Designing an antibody against a gibberellin regulated protein

The target is a small, cysteine-rich gibberellin regulated protein from flowering plants (Mesangiospermae). The binder is an antibody Fv with a heavy chain (HC) and a light chain (LC).

Target sequence: MLSEKAKELENPSGPIHKEGGEGSLTIGQCPAACNVRCSATSHKKPCLFYCNYCCNKCLCVPSGTYGHKEECPCYNNWKTQEGGPKCP

Starting design: VH: QVQLVQSGAEVKKPGASVKLSCKASGFIFTNSDISWVRQAPGQGLEWMGEILIPQGKINYAQKFQGRVTITADTSTSTAYMELSSLRSEDTAVYYCAREESEDYDDSSDYEPSLTWSWGQGTLVTVSS VL: DIQMTQSPSSLSASVGDKVTITCHASQGISDILAWYQQKPGKAPKPLIYAADNLESGVPSRFSGGGSGADYTLTISSLQPEDFATYYCQQLLSVPLTFGQGTKVEIK

The two are predicted to dock like this:
Amino acid sequence: MLSEKAKELENPSGPIHKEGGEGSLTIGQCPAACNVRCSATSHKKPCLFYCNYCCNKCLCVPSGTYGHKEECPCYNNWKTQEGGPKCP
Amino acid sequence: QVQLVQSGAEVKKPGASVKLSCKASGFIFTNSDISWVRQAPGQGLEWMGEILIPQGKINYAQKFQGRVTITADTSTSTAYMELSSLRSEDTAVYYCAREESEDYDDSSDYEPSLTWSWGQGTLVTVSS
Amino acid sequence: DIQMTQSPSSLSASVGDKVTITCHASQGISDILAWYQQKPGKAPKPLIYAADNLESGVPSRFSGGGSGADYTLTISSLQPEDFATYYCQQLLSVPLTFGQGTKVEIK
């Protein structure tokens, strides 16, 4: 509930924007969504690299600039060989 | 050490199917993305599809949609690719490759990585 | 689909020459690009990841560059073992397309 309203606030391009898991974005929307996701970090290069990589597979980027990965299970479940996260 | 060991060469007739295996070792298979790529004699590399094992997601190149099936068996750390309705133009070396990256870490600058490790390839010959 | 166009498709060069191979993507790919070297009968060998980072064990005469949609592989001083076919690959969006390859031959 709050995450859907937060996504609407963080995505001001339309009042009827629907938020959900995989498939909530088109591939063409990934650059803009990742620019928002990575907007708070000073380490933009790795953030944008991995965000765009993950968004192109999952068609979902978590709301805000940190956390909320439960909104995007594909994005959240992606693990590296060390067992850590692949996606920002 | 990271290894992808592929099944042996196959000779098939047109209309048959082939199922190739790619046995993984030296890495956590369940955290892996496995791609299949083929190369016809004297030709370039052609991506066929992938399985994103952590997500349980499979993507196919449109050219192969309907003829290719990619699966993985986590209990044996083995990926499979099956190609049906074989034609002579399916004669190629078939590679599996695994994709690996480092953890995302927002506390430091580092160069992002995304690398592939390739199997040795399997020759499939389709002839009448 | 993202089209990857390499130039040139082939070239002849002498040992010691500087060689530059270009790779053009039909749209921006956010540096999510790899370069490979392939010799006959062998699997492709990774050279460059993330557009400009050398893979482990790759000689420093190899370098990658570019951004957006346009990328380069440069061999600063060609050695006898560098005669091979080179491929770029975008890894941003499925299908994970390769360039058609650049064959580097001895002059």
């Amino acid at each position: 509930m709050l995450s859907e309203k937060a996504k609407e606030l963080e995505n001001p391009s339309g009042p009827i924007h629907k938020e959900g898991g995989e498939g909530s974005l088109t591939i063409g929307q990934c650059p803009a969504a990742c620019n928002v996701r990575c907007s708070a970090t000073s380490h933009k290069k790795p953030c944008l690299f991995y965000c765009n990589y993950c968004c192109n597979k999952c068609l979902c980027v978590p709301s805000g600039t940190y956390g909320h990965k439960e909104e995007c299970p594909c994005y959240n479940n992606w693990k590296t060989q060390e067992g850590g996260p692949k996606c920002p | 050490q990271v290894q992808l060991v592929q099944s042996g060469a196959e000779v098939k007739k047109p209309g048959a199917s082939v199922k190739l295996s790619c046995k993984a070792s030296g890495f956590i298979f369940t955290n892996s993305d496995i791609s299949w790529v083929r190369q016809a004699p004297g030709q370039g590399l052609e991506w066929m599809g992938e399985i994103l094992i952590p997500q349980g997601k499979i993507n196919y190149a449109q050219k192969f949609q309907g003829r290719v099936t990619i699966t993985a068996d986590t209990s044996t750390s083995t990926a499979y690719m099956e190609l049906s309705s074989l034609r002579s133009e399916d004669t190629a070396v078939y590679y599996c490759a695994r994709e690996e990256s480092e953890d995302y870490d927002d506390s430091s600058d580092y160069e992002p990585s995304l690398t592939w490790s390739w199997g040795q390839g399997t020759l499939v010959t389709v002839s009448s | 689909d993202i089209q990857m166009t390499q130039s040139p498709s082939s070239l002849s060069a002498s040992v010691g020459d500087k060689v530059t191979i270009t790779c053009h993507a039909s749209q921006g790919i956010s540096d999510i690009l790899a370069w490979y070297q392939q010799k006959p009968g062998k699997a492709p060998k990774p050279l460059i990841y993330a557009a400009d980072n050398l893979e482990s064990g790759v000689p420093s005469r190899f370098s990658g560059g570019g951004s957006g949609a346009d990328y380069t592989l440069t061999i600063s001083s060609l050695q006898p073992e560098d005669f091979a076919t080179y491929y770029c690959q975008q890894l941003l969006s499925v299908p994970l397309t390769f360039g058609q390859g650049t064959k580097v031959e001895i002059k």

The site combines a helical face, including F49, Y50, Y53 and K57, with the C-terminal loop from W78 to P88. Binder residues are labelled HC or LC, unlabelled residues are the target's, and numbering is sequential along each chain. All structures and outcomes here are computed predictions about the interface, not measurements. Each round is compared with the working design, the best so far.

Round 1. Problem: What does HC L52I, in CDR-H2, do? Solution: It is predicted to be harmless, but no improvement. Isoleucine keeps leucine's contact with W78 and also reaches K57, while HC D33 trades its bonds to W78 and K86 for a salt bridge with K57. The changes appear to cancel, and the starting design stays.

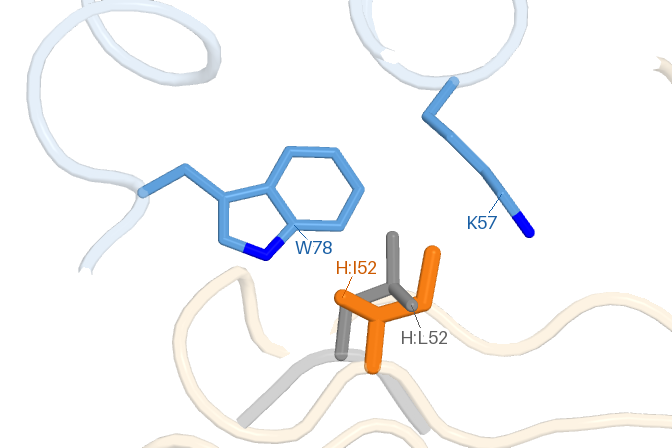
HC L52I beside K57 and W78, with the old side chain gray, the new one orange and target residues blue. Only one of the repeated predictions is pictured each time, with dashes for its possible hydrogen bonds; some don't hold up in repeat predictions, and the text doesn't count them.

Round 2. Problem: How does HC L52I/P54I/E102R, spanning CDR-H2 and CDR-H3, fare? Solution: It outperforms in silico and becomes the working design. HC I52 still rests on W78, and HC I54 lies against K79, which proline only grazed. Position 102 stays peripheral but sheds a negative charge near E82. Added nonpolar contact or reduced repulsion could explain the gain, though neither is tested alone.

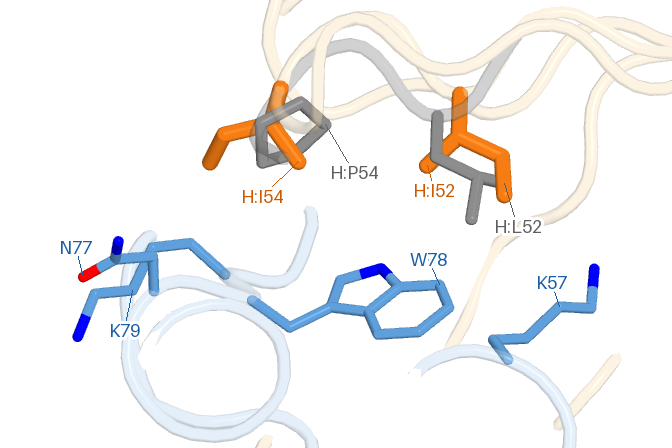
HC P54I and HC L52I with K57, N77, W78 and K79.

Round 3. Problem: What follows from HC Y110P in CDR-H3? Solution: The predicted effect is neutral. In the working design the tyrosine only skims P46, and proline does likewise, so the aromatic ring seems dispensable. The substitution is not kept.

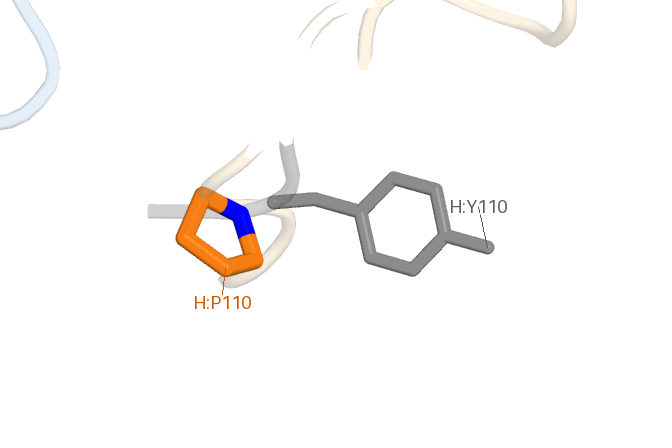
HC Y110P, with no target residue close enough to draw.

Round 4. Problem: Does LC L91I, in CDR-L3, change anything? Solution: The variant is about as good a predicted binder, and is set aside. Both isomers sit at the fringe of Y53, so moving the branch point probably buries little new surface.

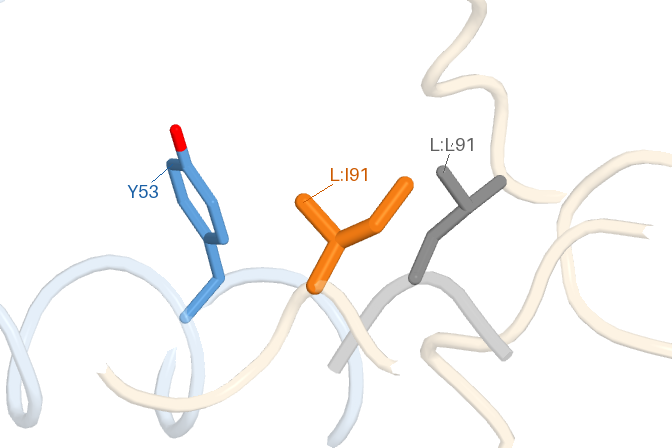
LC L91I near Y53.

Round 5. Problem: What is the effect of HC S32Y in CDR-H1? Solution: It is predicted to be severely harmful and is dropped. Serine makes only slight contact with Q81, and with tyrosine the complex cannot be placed reliably. The large ring may crowd the loop that holds Q81, but there are no dependable contacts to confirm this.

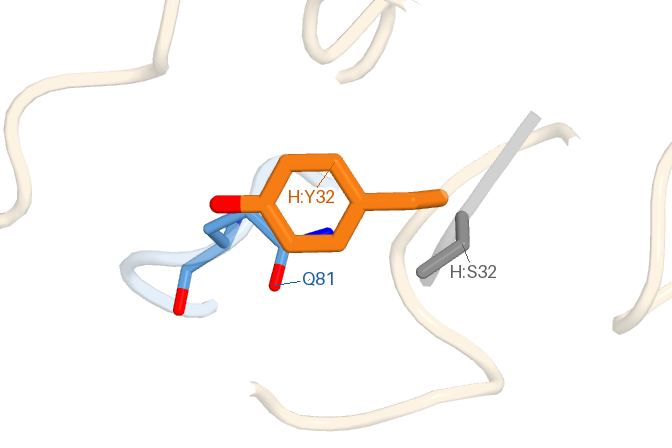
HC S32Y near Q81, with the variant laid onto the earlier design's pose.

Round 6. Problem: How does HC I52Y, in CDR-H2, compare? Solution: It performs about equally in silico. Tyrosine keeps the W78 contact and hydrogen-bonds to the K79 backbone. However, HC I54 leaves K79, and HC I28 and HC N31 lose their backbone bonds to Q81, plausibly offsetting the gain. Isoleucine stays.

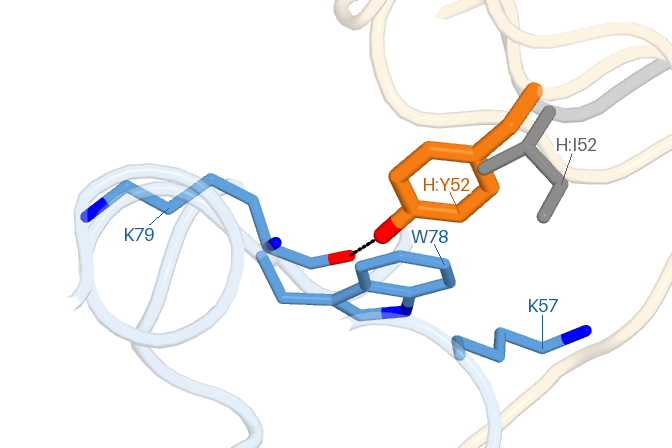
HC I52Y with K57, W78 and K79.

Round 7. Problem: What happens with HC S113V in CDR-H3? Solution: It is predicted to be harmless, without earning a place. This residue hydrogen-bonds to Y50 through its backbone, which valine does equally well, so the serine hydroxyl appears unnecessary. HC Y104 loses its contact with Y50 at no evident cost.

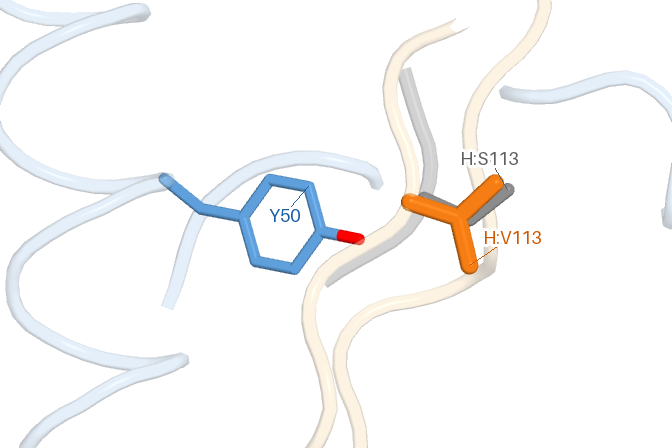
HC S113V beside Y50.

Round 8. Problem: What comes of HC S32N/Y110F with LC L91F, in CDR-H1, CDR-H3 and CDR-L3? Solution: The predicted effect is neutral, and none is kept. HC F110 settles against P46 and Y50, LC F91 remains marginal to Y53, and HC N32 finds no lasting partner. Meanwhile, CDR-H1 loses hydrogen bonds to T80 and Q81, so gains and losses may mask each other.

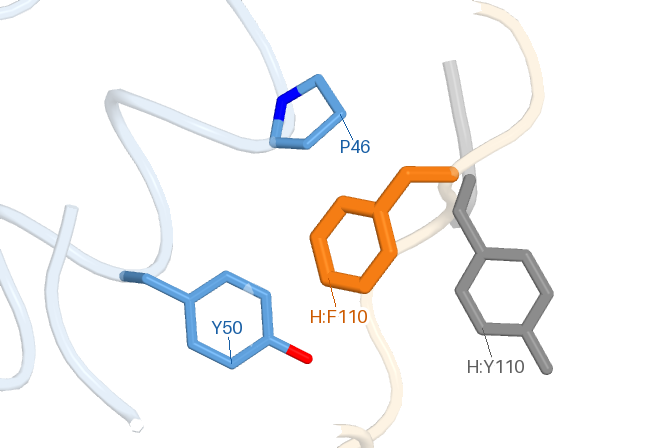
HC Y110F with P46 and Y50.

Round 9. Problem: Does HC D106S, in CDR-H3, matter? Solution: Predicted binding is essentially unchanged, and aspartate stays. Both side chains only brush T41 and H43, suggesting that the charge contributes little. HC S101 also loses its hydrogen bond to K86 without a clear penalty.

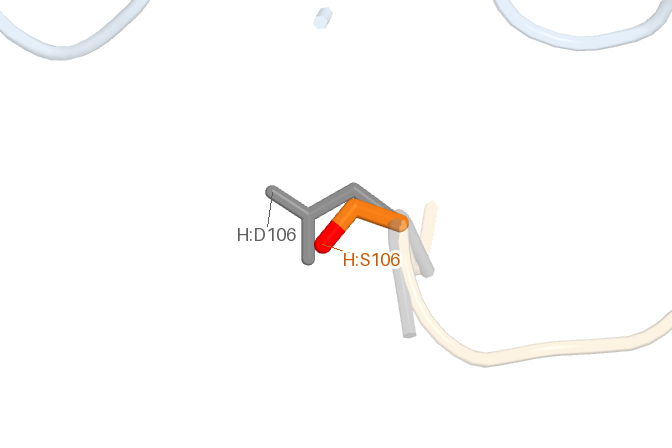
HC D106S, with the old binder laid onto the new pose and no target residue close enough to draw.

Round 10. Problem: What does HC Q55L, in CDR-H2, do? Solution: The variant is expected to be a stronger binder and becomes the working design. Leucine gives up glutamine's hydrogen bond to the C74 backbone, keeps contact with C74 and W78, and adds N77. Covering this cysteine and tryptophan with a nonpolar group is apparently worth more than the bond.

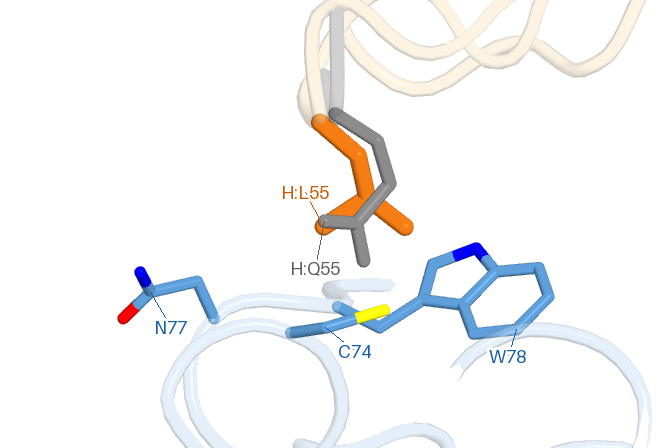
HC Q55L with C74, N77 and W78.

Round 11. Problem: How does HC E99Y/S108K/L114E, all in CDR-H3, fare? Solution: It underperforms in silico and is discarded. HC Y99 still touches Y53 but lacks glutamate's hydrogen bond to it and salt bridge with K86, and the bridge from HC D33 to K86 goes too. HC E114 abandons the rings of F49 and Y53, which leucine covered, while HC K108 keeps the backbone bond to H43. Positions 99 and 114 are the likely causes, though their shares cannot be separated.

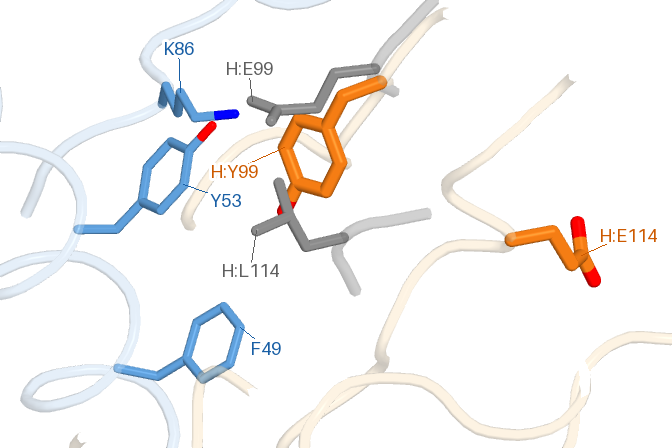
HC E99Y and HC L114E with F49, Y53 and K86.

Round 12. Problem: What follows from HC R102P in CDR-H3? Solution: It is predicted to be harmless but is not adopted. Like arginine, proline only grazes Y50, T80 and E82, although neighbouring HC D103 loses its hold on E82. A positive charge therefore seems inessential here.

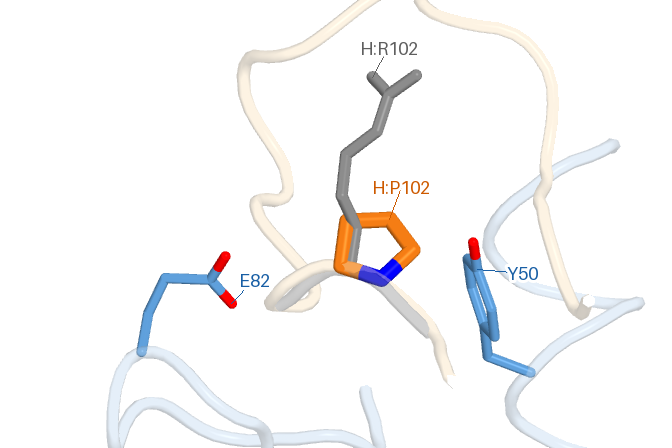
HC R102P near Y50 and E82.

Round 13. Problem: What is the effect of HC D103S in CDR-H3? Solution: The two designs are about level in silico, so aspartate stays. Serine keeps the hydrogen bond to T80 and replaces a like-charge encounter with E82 by a hydrogen bond. It also loses the bond to the G84 backbone, which may cancel the benefit.

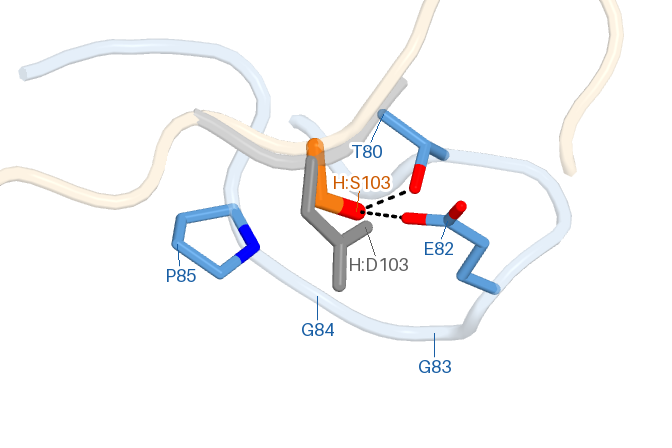
HC D103S with T80, E82, G83, G84 and P85.

Round 14. Problem: How does HC S101R, in CDR-H3, compare? Solution: The predicted effect is strongly negative, and serine is retained. Serine hydrogen-bonds to K86, whereas arginine presses a positive charge against that lysine. Since the bond disappears harmlessly in round 9, repulsion or crowding is the likelier cause.

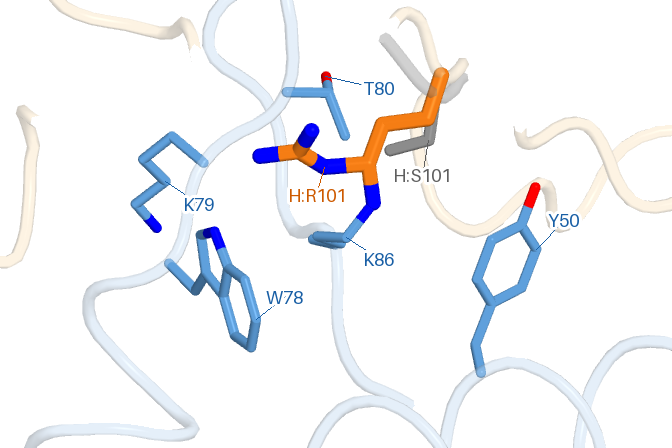
HC S101R with Y50, W78, K79, T80 and K86.

Round 15. Problem: What does LC S30F, in CDR-L1, do? Solution: It gives a better predicted binder and is carried forward. Serine hardly reaches F49 and N52, but phenylalanine lies against P31 and N52, and LC S93 gains a hydrogen bond to N56. Aromatic rings pair well with proline, so the ring probably helps by covering unused surface, despite HC S108 losing its bond to H43.

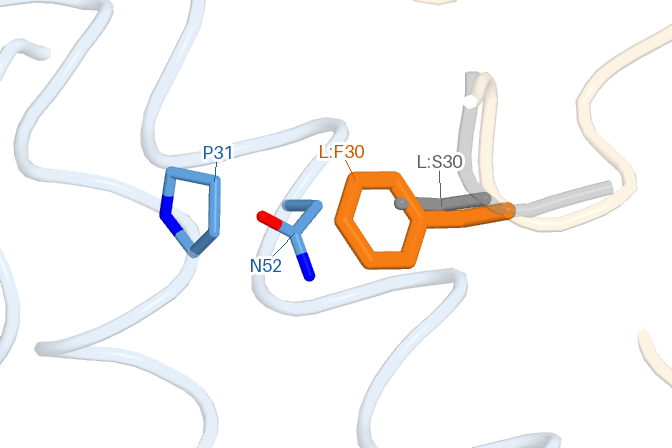
LC S30F with P31 and N52.

The best design overall carries HC L52I/P54I/Q55L/E102R and LC S30F. It has a confidently modelled interface and is expected to be a far stronger binder than the starting design.

Final design: VH: QVQLVQSGAEVKKPGASVKLSCKASGFIFTNSDISWVRQAPGQGLEWMGEIIIILGKINYAQKFQGRVTITADTSTSTAYMELSSLRSEDTAVYYCAREESRDYDDSSDYEPSLTWSWGQGTLVTVSS VL: DIQMTQSPSSLSASVGDKVTITCHASQGIFDILAWYQQKPGKAPKPLIYAADNLESGVPSRFSGGGSGADYTLTISSLQPEDFATYYCQQLLSVPLTFGQGTKVEIK

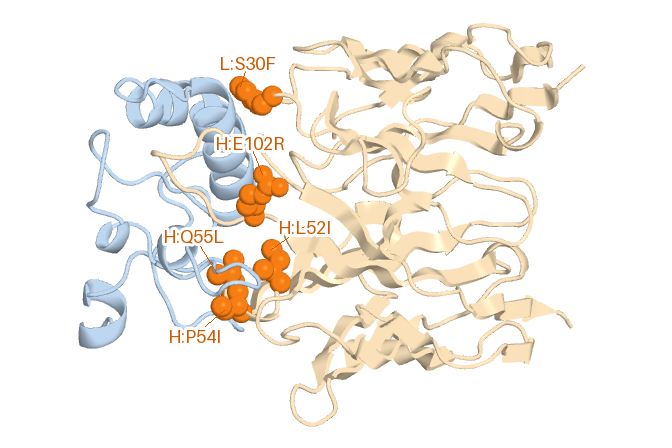
The whole final complex, with the target pale blue, the binder pale orange and side chains that differ from the start as orange spheres.

For this target, the predictions favor nonpolar cover over two regions. On the helical face, HC Y104, HC P112, HC L114 and LC I32 together cover F49, Y50 and Y53, and an aromatic ring at LC 30 extends the interface to P31. Around C74, W78 and K79, aliphatic residues suit HC 52, 54 and 55, with the clearest evidence for leucine at 55.

The favored design also meets the target's lysines with acids: HC D33 and HC E99 at K86, HC E50 at K57, and LC D31 at K45. CDR-H1 holds T80 and Q81 through hydrogen bonds, and small serines suit HC 32 and HC 101. The predictions argue against a bulky ring at HC 32, a large positive side chain facing K86, and probably against losing the acid at HC 99 or charging HC 114. The alternatives tried at HC 103, 106, 110 and 113 and at LC 91 are tolerated but bring no predicted gain.